The target is the DUF4183 domain-containing protein from Paenibacillus.

Target sequence: MVIPDITVTPTQNRYFYAPESDLDLTESAAIPAGLFTNDAGDPVTEFSGFGSDGFNNLYINGILQPGNLYLASPSQLFFPPQNSTIYAGTPIVLETIQLTANVVV

Starting minibinder sequence: MSKKEIERDERRVKELARLAAEYAIQIQMNRGKKARKAANKLEKVANELNRIAKKRGKPPFYFDYRKYEKKEVLKEALKALRRFLREFFS

A model of the two together, with the target as the first chain:
């Protein structure tokens, strides 16, 4: 008799974008997912990894952002109004991590 | 018990164990209402695991997420689930 085990598997996705012009966040801003590319350099239409159990990280110019400064969803990266500007050419990286439980025999 | 009943219970226990692990992930990764909802669902799953275990004369599933710091909840839940599965399928 094979005793089942439980595994937890992380799935990571990374998405990359650099604005062509300054992004003024004073009145909020939204960047559609379709402007990003994945690790393979391919364009995406939506961000993946928004499952029942996961989290995301946002890096602006390589600096991890506090979670209250943005909202990520499958369709877009949203910045609520704040006194900040993301200058043209600044690399923006969104990373999504989802954990999935499976029973294996 | 019939072979079909045993197989049905085993399939159900495997799915309940998967769900318990999923809810433990949700407790660890969320805060507030979302974490509390996951904890309530975990309790329901634990109750059903224990109903089946009692029917089959097997040791119960014990896990109390409140005993652990948030960052430890998934790890400790997996330990408890693995122990239960070893006992149930032994």
């Amino acid at each position: 008799m094979v005793i089942p085990d439980i595994t937890v598997t992380p799935t990571q996705n990374r998405y990359f974008y650099a604005p062509e012009s300054d992004l003024d966040l004073t009145e909020s801003a939204a960047i559609p997912a379709g402007l990003f590319t994945n690790d393979a350099g391919d364009p995406v239409t939506e961000f993946s990894g928004f499952g029942s159990d996961g989290f995301n990280n946002l890096y602006i110019n390589g600096i991890l952002q506090p979670g209250n400064l943005y909202l990520a969803s499958p369709s877009q990266l949203f910045f609520p109004p704040q006194n900040s500007t993301i200058y043209a050419g600044t690399p923006i990286v969104l990373e999504t991590i989802q954990l999935t439980a499976n029973v294996v025999v | 018990m019939s072979k079909k009943e045993i197989e049905r219970d085993e399939r159900r226990v495997k799915e309940l164990a998967r769900l318990a692990a999923e809810y433990a992930i949700q407790i660890q990764m969320n805060r507030g209402k979302k974490a509390r909802k996951a904890a309530n669902k975990l309790e329901k799953v634990a109750n059903e695991l224990n109903r089946i275990a009692k029917k089959r004369g097997k040791p119960p599933f014990y896990f109390d997420y409140r005993k652990y710091e948030k960052k430890e909840v998934l790890k400790e839940a997996l330990k408890a689930l693995r122990r239960f599965l070893r006992e149930f399928f032994s």

All structures and binding effects described here were predicted by computation, not measured in a laboratory.

## Step 1: positions 26 and 85

The starting design, the first reference, received two edits: glutamine 26 to arginine and leucine 85 to proline. Gln26, in helix 1, had hydrogen-bonded to target Asp53, and Leu85, in helix 3, had rested against target Ile6.

The predicted effect on binding was strongly negative. No reliable bound arrangement emerged, and the edits were dropped. Proline lacks the backbone NH that a helix needs, so distortion of helix 3 was a plausible cause, although neither edit was tested alone.

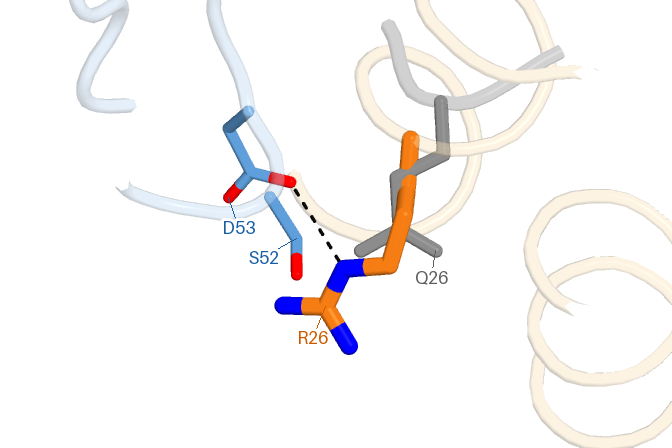
Glutamine 26 to arginine beside target Ser52 and Asp53, with the old side chain gray, the new one orange and the target's residues blue. Only one of the repeated predictions is pictured each time, with dashes for its possible hydrogen bonds; the text counts only contacts that most of the models share.

## Step 2: positions 26 and 85

The same residues, partners of target Asp53 and Ile6 respectively, were changed differently: glutamine 26 to glutamate and leucine 85 to glycine.

After these edits, the binder showed a large loss in predicted affinity relative to the reference, and it could not be placed with confidence. Glutamate may have been repelled by target Asp53, while glycine removed a hydrophobic side chain and probably loosened the helix.

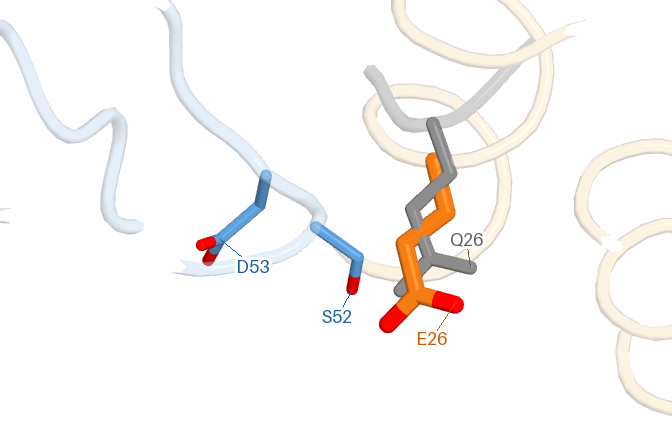
Glutamine 26 to glutamate beside target Ser52 and Asp53.

## Step 3: positions 10 and 30

The edits were glutamate 10 to histidine and asparagine 30 to serine. Glu10 had only grazed target Met1, as the loop residue Asn30 had grazed target Ser52.

The variant's computed affinity was roughly maintained, and the reference stayed. Neither new residue held a steady contact, although packing shifted elsewhere. Such light contacts apparently cost little to lose.

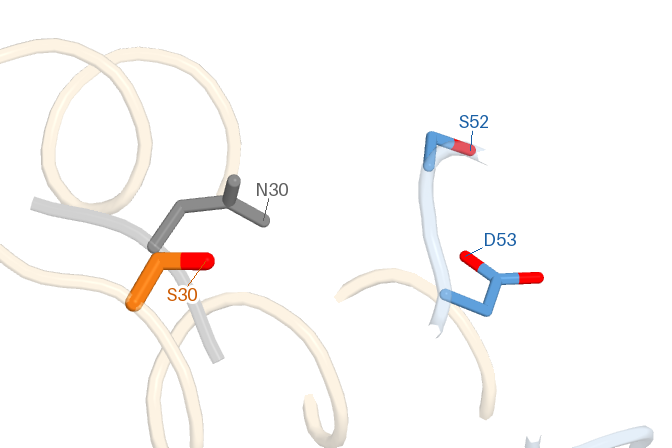
Asparagine 30 to serine near target Ser52 and Asp53.

## Step 4: positions 25 and 82

This step changed isoleucine 25 to histidine and arginine 82 to valine. Ile25 had nestled among target Val8, Asp53 and Leu99. Arg82 had formed a salt bridge with target Asp5 and a hydrogen bond to the backbone of target Ile6.

In silico, affinity declined steeply relative to the reference, and no dependable complex was found. Histidine probably suited the largely aliphatic patch poorly, and valine's side chain could make neither of arginine's polar interactions.

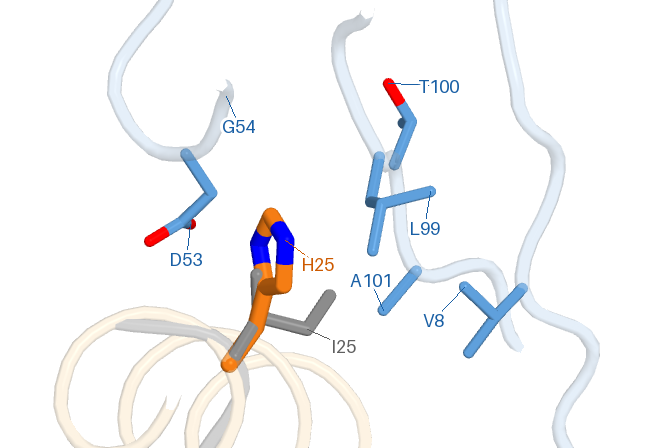
Isoleucine 25 to histidine, laid onto the earlier design's pose, near target Val8, Asp53 and Leu99.

## Step 5: positions 14 and 26

Helix 1 received lysine 14 to leucine and glutamine 26 to arginine. Lys14 had lain against target Pro4 and Val103, and Gln26 had hydrogen-bonded to target Asp53.

The modelled effect on binding was positive, and this variant became the reference. Leu14 kept both nonpolar partners, Arg26 leaned on target Ser52 and hydrogen-bonded to it, and binder Arg18 gained contact with target Ala101. Leucine plausibly matched proline and valine better than a charged lysine had, though the gain belonged to the pair. Since Arg26 was tolerated here, proline became the likelier culprit in step 1.

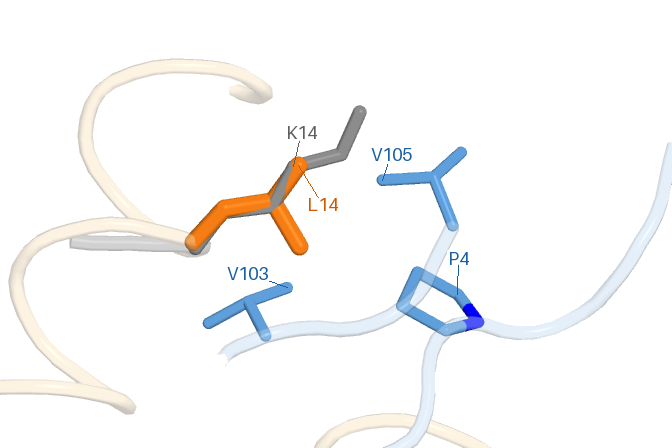
Lysine 14 to leucine near target Pro4, Val103 and Val105.

## Step 6: positions 22 and 25

The edits were glutamate 22 to aspartate and isoleucine 25 to threonine. Glu22 had brushed target Ala101, while Ile25 had contacted target Val8, Asp53 and Leu99.

After the edits, the binder lost predicted affinity relative to the reference. Asp22 sat near the like charge of target Asp53, and Thr25 no longer reached target Val8. Repulsion and reduced hydrophobic packing could both have contributed.

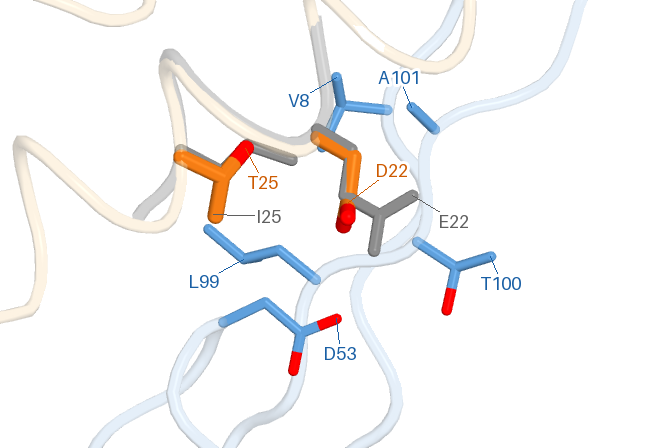
Isoleucine 25 to threonine and glutamate 22 to aspartate near target Val8, Asp53, Leu99 and Ala101.

## Step 7: positions 29 and 81

This step combined methionine 29 to glutamine with leucine 81 to methionine. Met29 had packed against target Phe55, and Leu81 had lightly touched target Ile6.

The variant's computed affinity decreased. Gln29 only skimmed target Ser52 through Phe55 and Leu99, Met81 remained marginal, and binder Arg26 lost its hydrogen bond to target Ser52. Exchanging definite contacts for glancing ones may explain the decline.

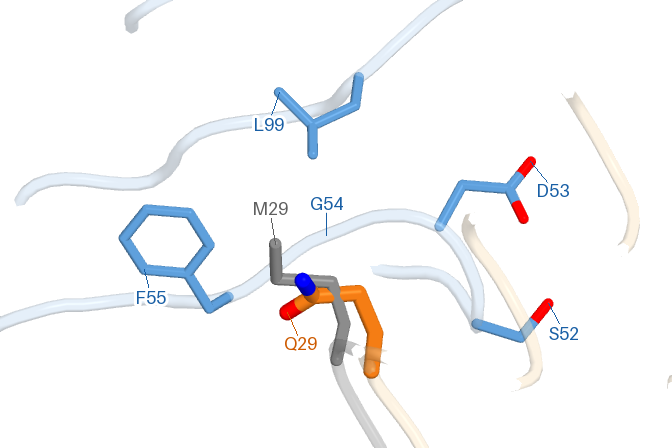
Methionine 29 to glutamine near target Ser52, Gly54, Phe55 and Leu99.

## Step 8: positions 14 and 78

The edits were leucine 14 to asparagine and leucine 78 to phenylalanine. Leu14 had covered target Pro4 and Val103, and Leu78, in helix 3, had covered Ile6 and Val8 on a target strand.

In silico, affinity fell below that of the reference. Asn14 kept only Val103, while Phe78 retained both partners. Among other shifts, binder Ile25 lost target Val8. A polar amide probably served the nonpolar site less well, and the bulky ring may have displaced neighboring packing.

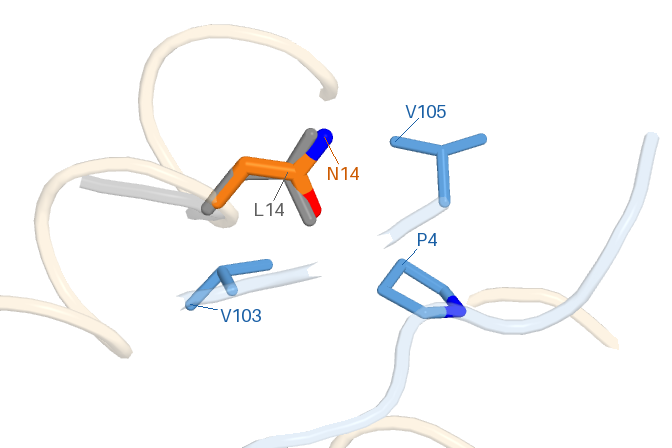
Leucine 14 to asparagine near target Pro4, Val103 and Val105.

## Step 9: positions 26 and 81

Here the edits were arginine 26 to glutamine and leucine 81 to isoleucine. Arg26 had hydrogen-bonded to target Ser52, and Leu81 had just reached target Ile6.

The predicted effect on binding was about neutral, so the reference was kept. Gln26 lay against target Ser52 and Asp53, Ile81 stayed peripheral, and binder Glu22 gained a hydrogen bond to the backbone of target Ala101. That position 26 could revert so cheaply suggested, without proving, that Leu14 mattered more in step 5.

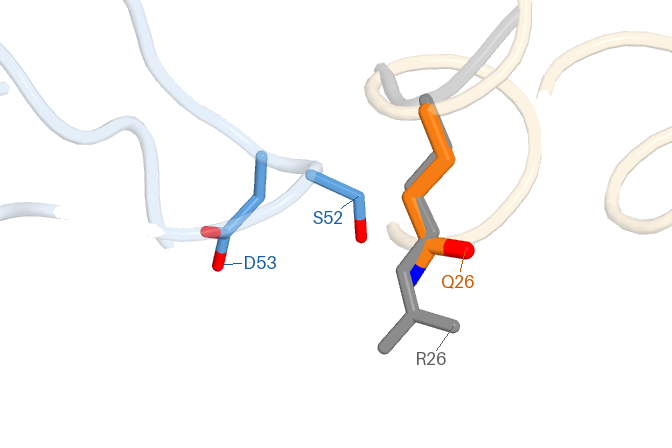
Arginine 26 to glutamine beside target Ser52 and Asp53.

## Step 10: positions 14 and 30

This step changed leucine 14 to tyrosine and asparagine 30 to histidine. Leu14 had contacted target Pro4 and Val103. In this reference, Asn30 had rested on target Ser52 and hydrogen-bonded to its backbone.

After these edits, the binder showed a large loss in modelled affinity. Yet Tyr14 kept both partners and added target Val105, and His30 bonded to the backbones of target Ser52 and Gly54. Binder Arg18 lost target Val103, but the contacts did not readily explain so large a drop.

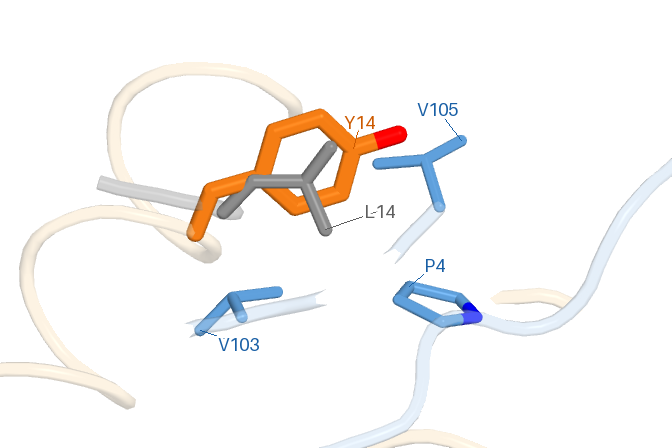
Leucine 14 to tyrosine near target Pro4, Val103 and Val105.

## Step 11: positions 81 and 86

Helix 3 received leucine 81 to alanine and arginine 86 to tryptophan. Leu81 had grazed target Ile6, and Arg86 had lain against target Ile3.

The variant's expected affinity was essentially maintained, and the edits were not carried forward. Ala81 made no lasting contact, while Trp86 still met Ile3. Both positions seemed tolerant of quite different side chains.

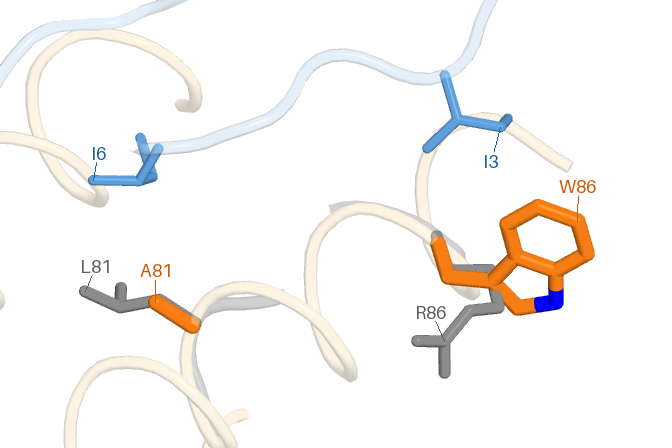
Arginine 86 to tryptophan and leucine 81 to alanine near target Ile3 and Ile6.

## Step 12: positions 82 and 86

The edits were arginine 82 to histidine and arginine 86 to leucine. Arg82 had engaged target Asp5 and the backbone of target Ile6, while Arg86 had touched target Ile3.

In silico, affinity was on par with the reference, which stayed in place. His82 hydrogen-bonded to Asp5, and Leu86 kept the Ile3 contact. The salt bridge thus appeared replaceable here, perhaps because a polar link to Asp5 survived.

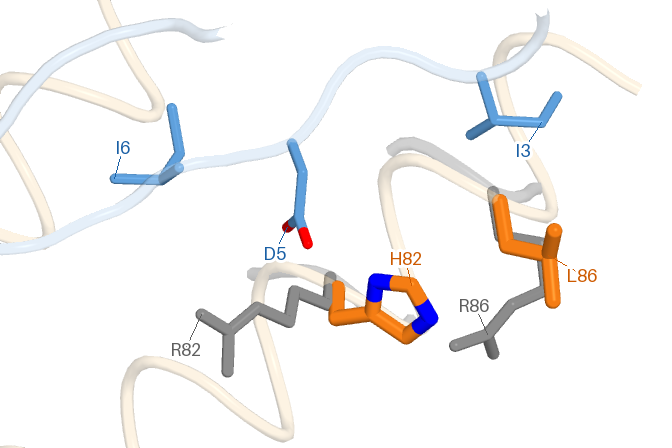
Arginine 82 to histidine and arginine 86 to leucine near target Ile3, Asp5 and Ile6.

## Step 13: positions 26 and 82

This step paired arginine 26 to threonine with arginine 82 to histidine. Arg26 had bonded to target Ser52, and Arg82 to target Asp5 and the Ile6 backbone.

The computed effect on binding was negative. Thr26 hydrogen-bonded to target Asp53, but His82 now scarcely reached Asp5. Comparison with step 12 cast suspicion on threonine, a short, beta-branched residue that helices disfavor. However, the weaker Asp5 contact or the absence of Leu86 could also have mattered.

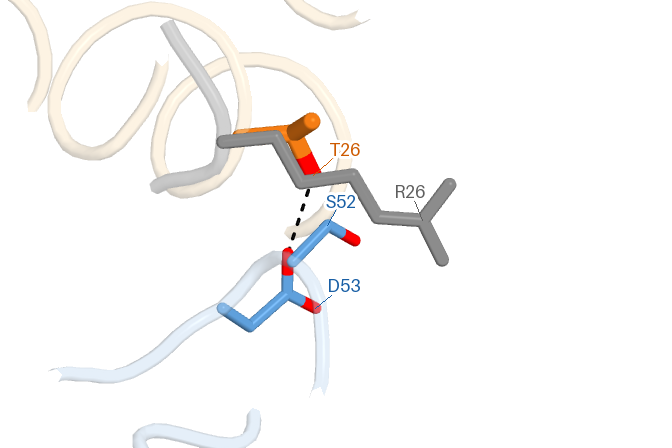
Arginine 26 to threonine beside target Ser52 and Asp53.

## Step 14: positions 74 and 78

The edits were leucine 74 to phenylalanine and leucine 78 to alanine, one turn apart in helix 3. Both leucines had touched target Val8, and Leu78 had also touched target Ile6.

After the edits, the binder showed lower predicted affinity than the reference. Phe74 reached both target residues, Ala78 kept only Ile6, and binder Leu14 and Ile25 lost target Val103 and Val8, respectively. The larger ring apparently could not compensate for the smaller neighbor, and may itself have shifted the fit.

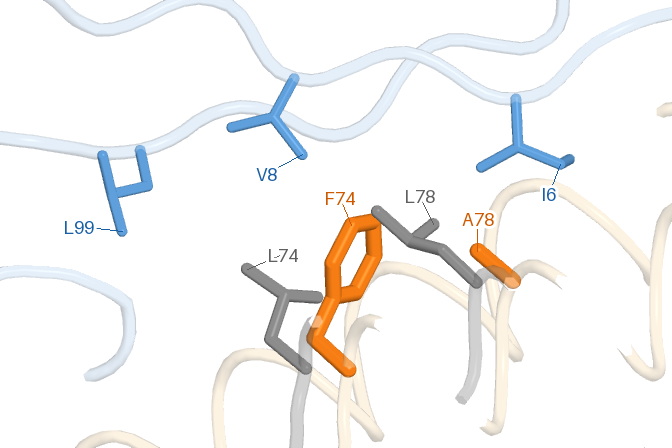
Leucine 74 to phenylalanine and leucine 78 to alanine near target Ile6, Val8 and Leu99.

## Step 15: positions 78 and 85

This step joined leucine 78 to alanine with leucine 85 to threonine. Leu78 had packed against target Ile6 and Val8, and Leu85 against target Pro4 and Ile6.

The variant's modelled affinity decreased sharply, with no trustworthy binding geometry. Shrinking both leucines probably stripped away much of the hydrophobic surface around target Ile6.

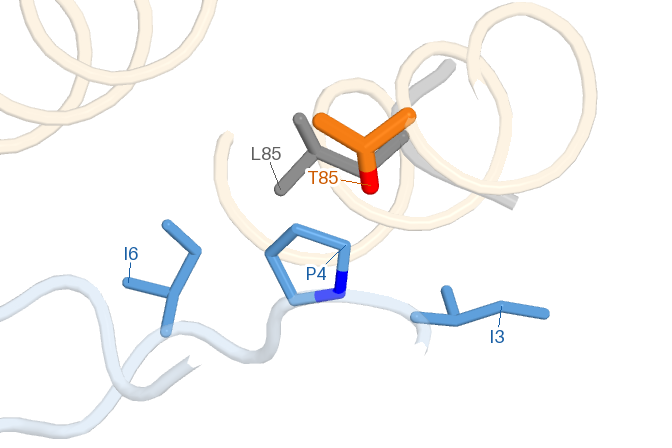
Leucine 85 to threonine near target Ile3, Pro4 and Ile6.

## Step 16: positions 22 and 29

The edits were glutamate 22 to glutamine and methionine 29 to asparagine. Glu22 had made only a faint contact with target Ala101, and Met29 had rested on target Phe55.

In silico, affinity improved over the reference, and this variant took its place. Gln22 packed against target Asp53 and Ala101, hydrogen-bonding to Asp53 and to the backbones of target Leu99 and Ala101. Asn29 settled against target Gly54. Binder Arg26 lost its hydrogen bond to target Ser52, and binder Leu74 and Leu78 lost target Val8.

Replacing a carboxylate with an amide removed a negative charge near Asp53 and supplied a hydrogen-bond donor. This was a likely source of the gain, though its share could not be separated from that of Asn29.

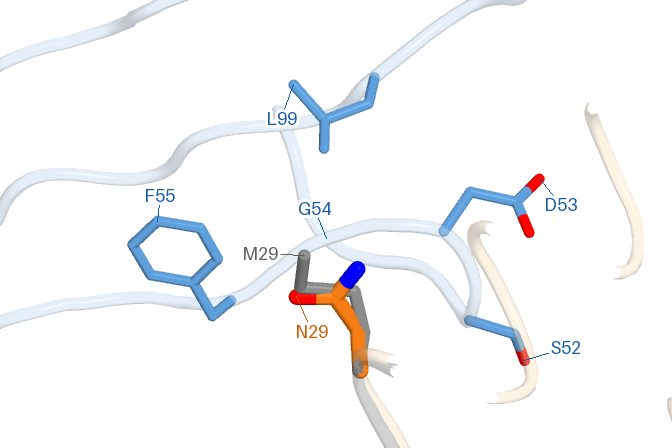
Methionine 29 to asparagine near target Asp53, Gly54 and Phe55.

## Step 17: positions 10 and 18

Helix 1 received glutamate 10 to phenylalanine and arginine 18 to tryptophan. Glu10 had lacked a stable partner, while Arg18 had lain across target Ala101 and Val103.

The predicted effect on binding was strongly negative. Phe10 reached target Met1, and Trp18 kept both partners while adding a hydrogen bond to the Ala101 backbone, so the contacts did not account for the loss. Replacing two charged residues with large aromatics may have compromised the helix itself.

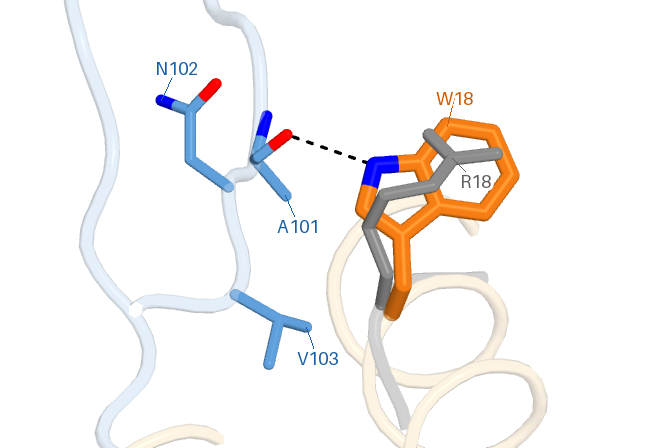
Arginine 18 to tryptophan near target Ala101, Asn102 and Val103.

## Step 18: positions 25 and 85

The edits were isoleucine 25 to glutamate and leucine 85 to isoleucine. Ile25 had sat among target Val8, Asp53 and Leu99, and Leu85 against target Pro4 and Ile6.

After these edits, computed affinity fell far below the reference, and the binder's placement became uncertain. Glutamate would have put a negative charge between hydrophobic residues and beside Asp53. Isoleucine's different branching may also have fitted poorly at position 85.

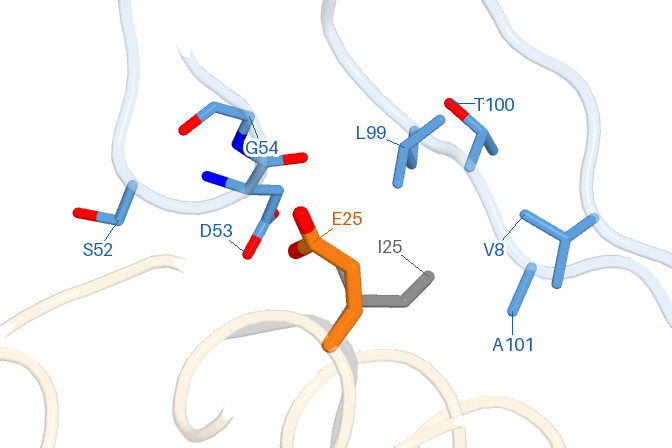
Isoleucine 25 to glutamate, laid onto the earlier design's pose, near target Val8, Asp53 and Leu99.

## Step 19: positions 30 and 86

This step changed asparagine 30 to histidine and arginine 86 to leucine. Asn30 had hydrogen-bonded to the backbone of target Ser52, and Arg86 had contacted target Ile3.

The variant's predicted affinity decreased greatly. Both new residues preserved those contacts, but binder Asn29 lost target Gly54. Leu86 had been tolerated in step 12, whereas His30 had also accompanied the large loss in step 10. Histidine was therefore the likelier cause, perhaps because its ring crowded the loop.

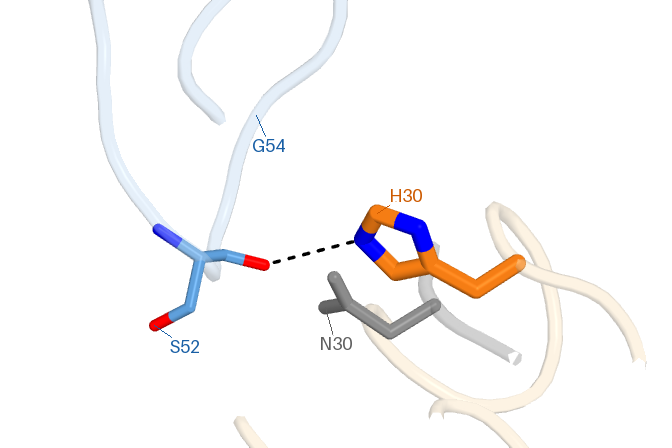
Asparagine 30 to histidine near target Ser52 and Gly54.

## What the target wants

The best design came from step 16 and was predicted to bind far better than the start, with a confidently modelled interface. It carried lysine 14 to leucine, glutamate 22 to glutamine, glutamine 26 to arginine and methionine 29 to asparagine.

Final sequence: MSKKEIERDERRVLELARLAAQYAIRIQNNRGKKARKAANKLEKVANELNRIAKKRGKPPFYFDYRKYEKKEVLKEALKALRRFLREFFS

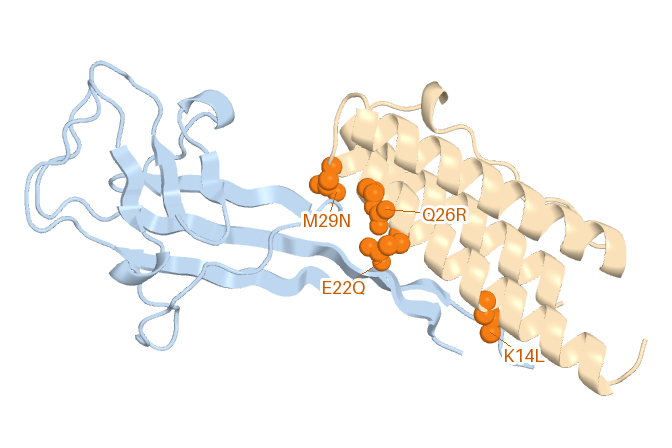
The final complex, with the target pale blue, the binder pale orange and the side chains that differ from the start as orange spheres.

The predictions favored an aliphatic core: binder Leu14 on target Pro4 and Val103, binder Ile25 on target Val8 and Leu99, and binder Leu78 and Leu85 around target Ile6. Beside that core they favored polar partners, with a neutral amide at binder position 22 for target Asp53 and the nearby backbone, and asparagine at 29 against target Gly54. Arginine or glutamine served at 26, a small polar residue at 30, and at 82 a side chain able to bond to target Asp5. Binder positions 81 and 86 were permissive.

The predictions disfavored acidic residues near target Asp53, polar or much smaller residues in the core, helix breakers at binder position 85, histidine at 30, and the aromatic pair at 10 and 18. Because every step changed two residues, these preferences for single positions remained inferences.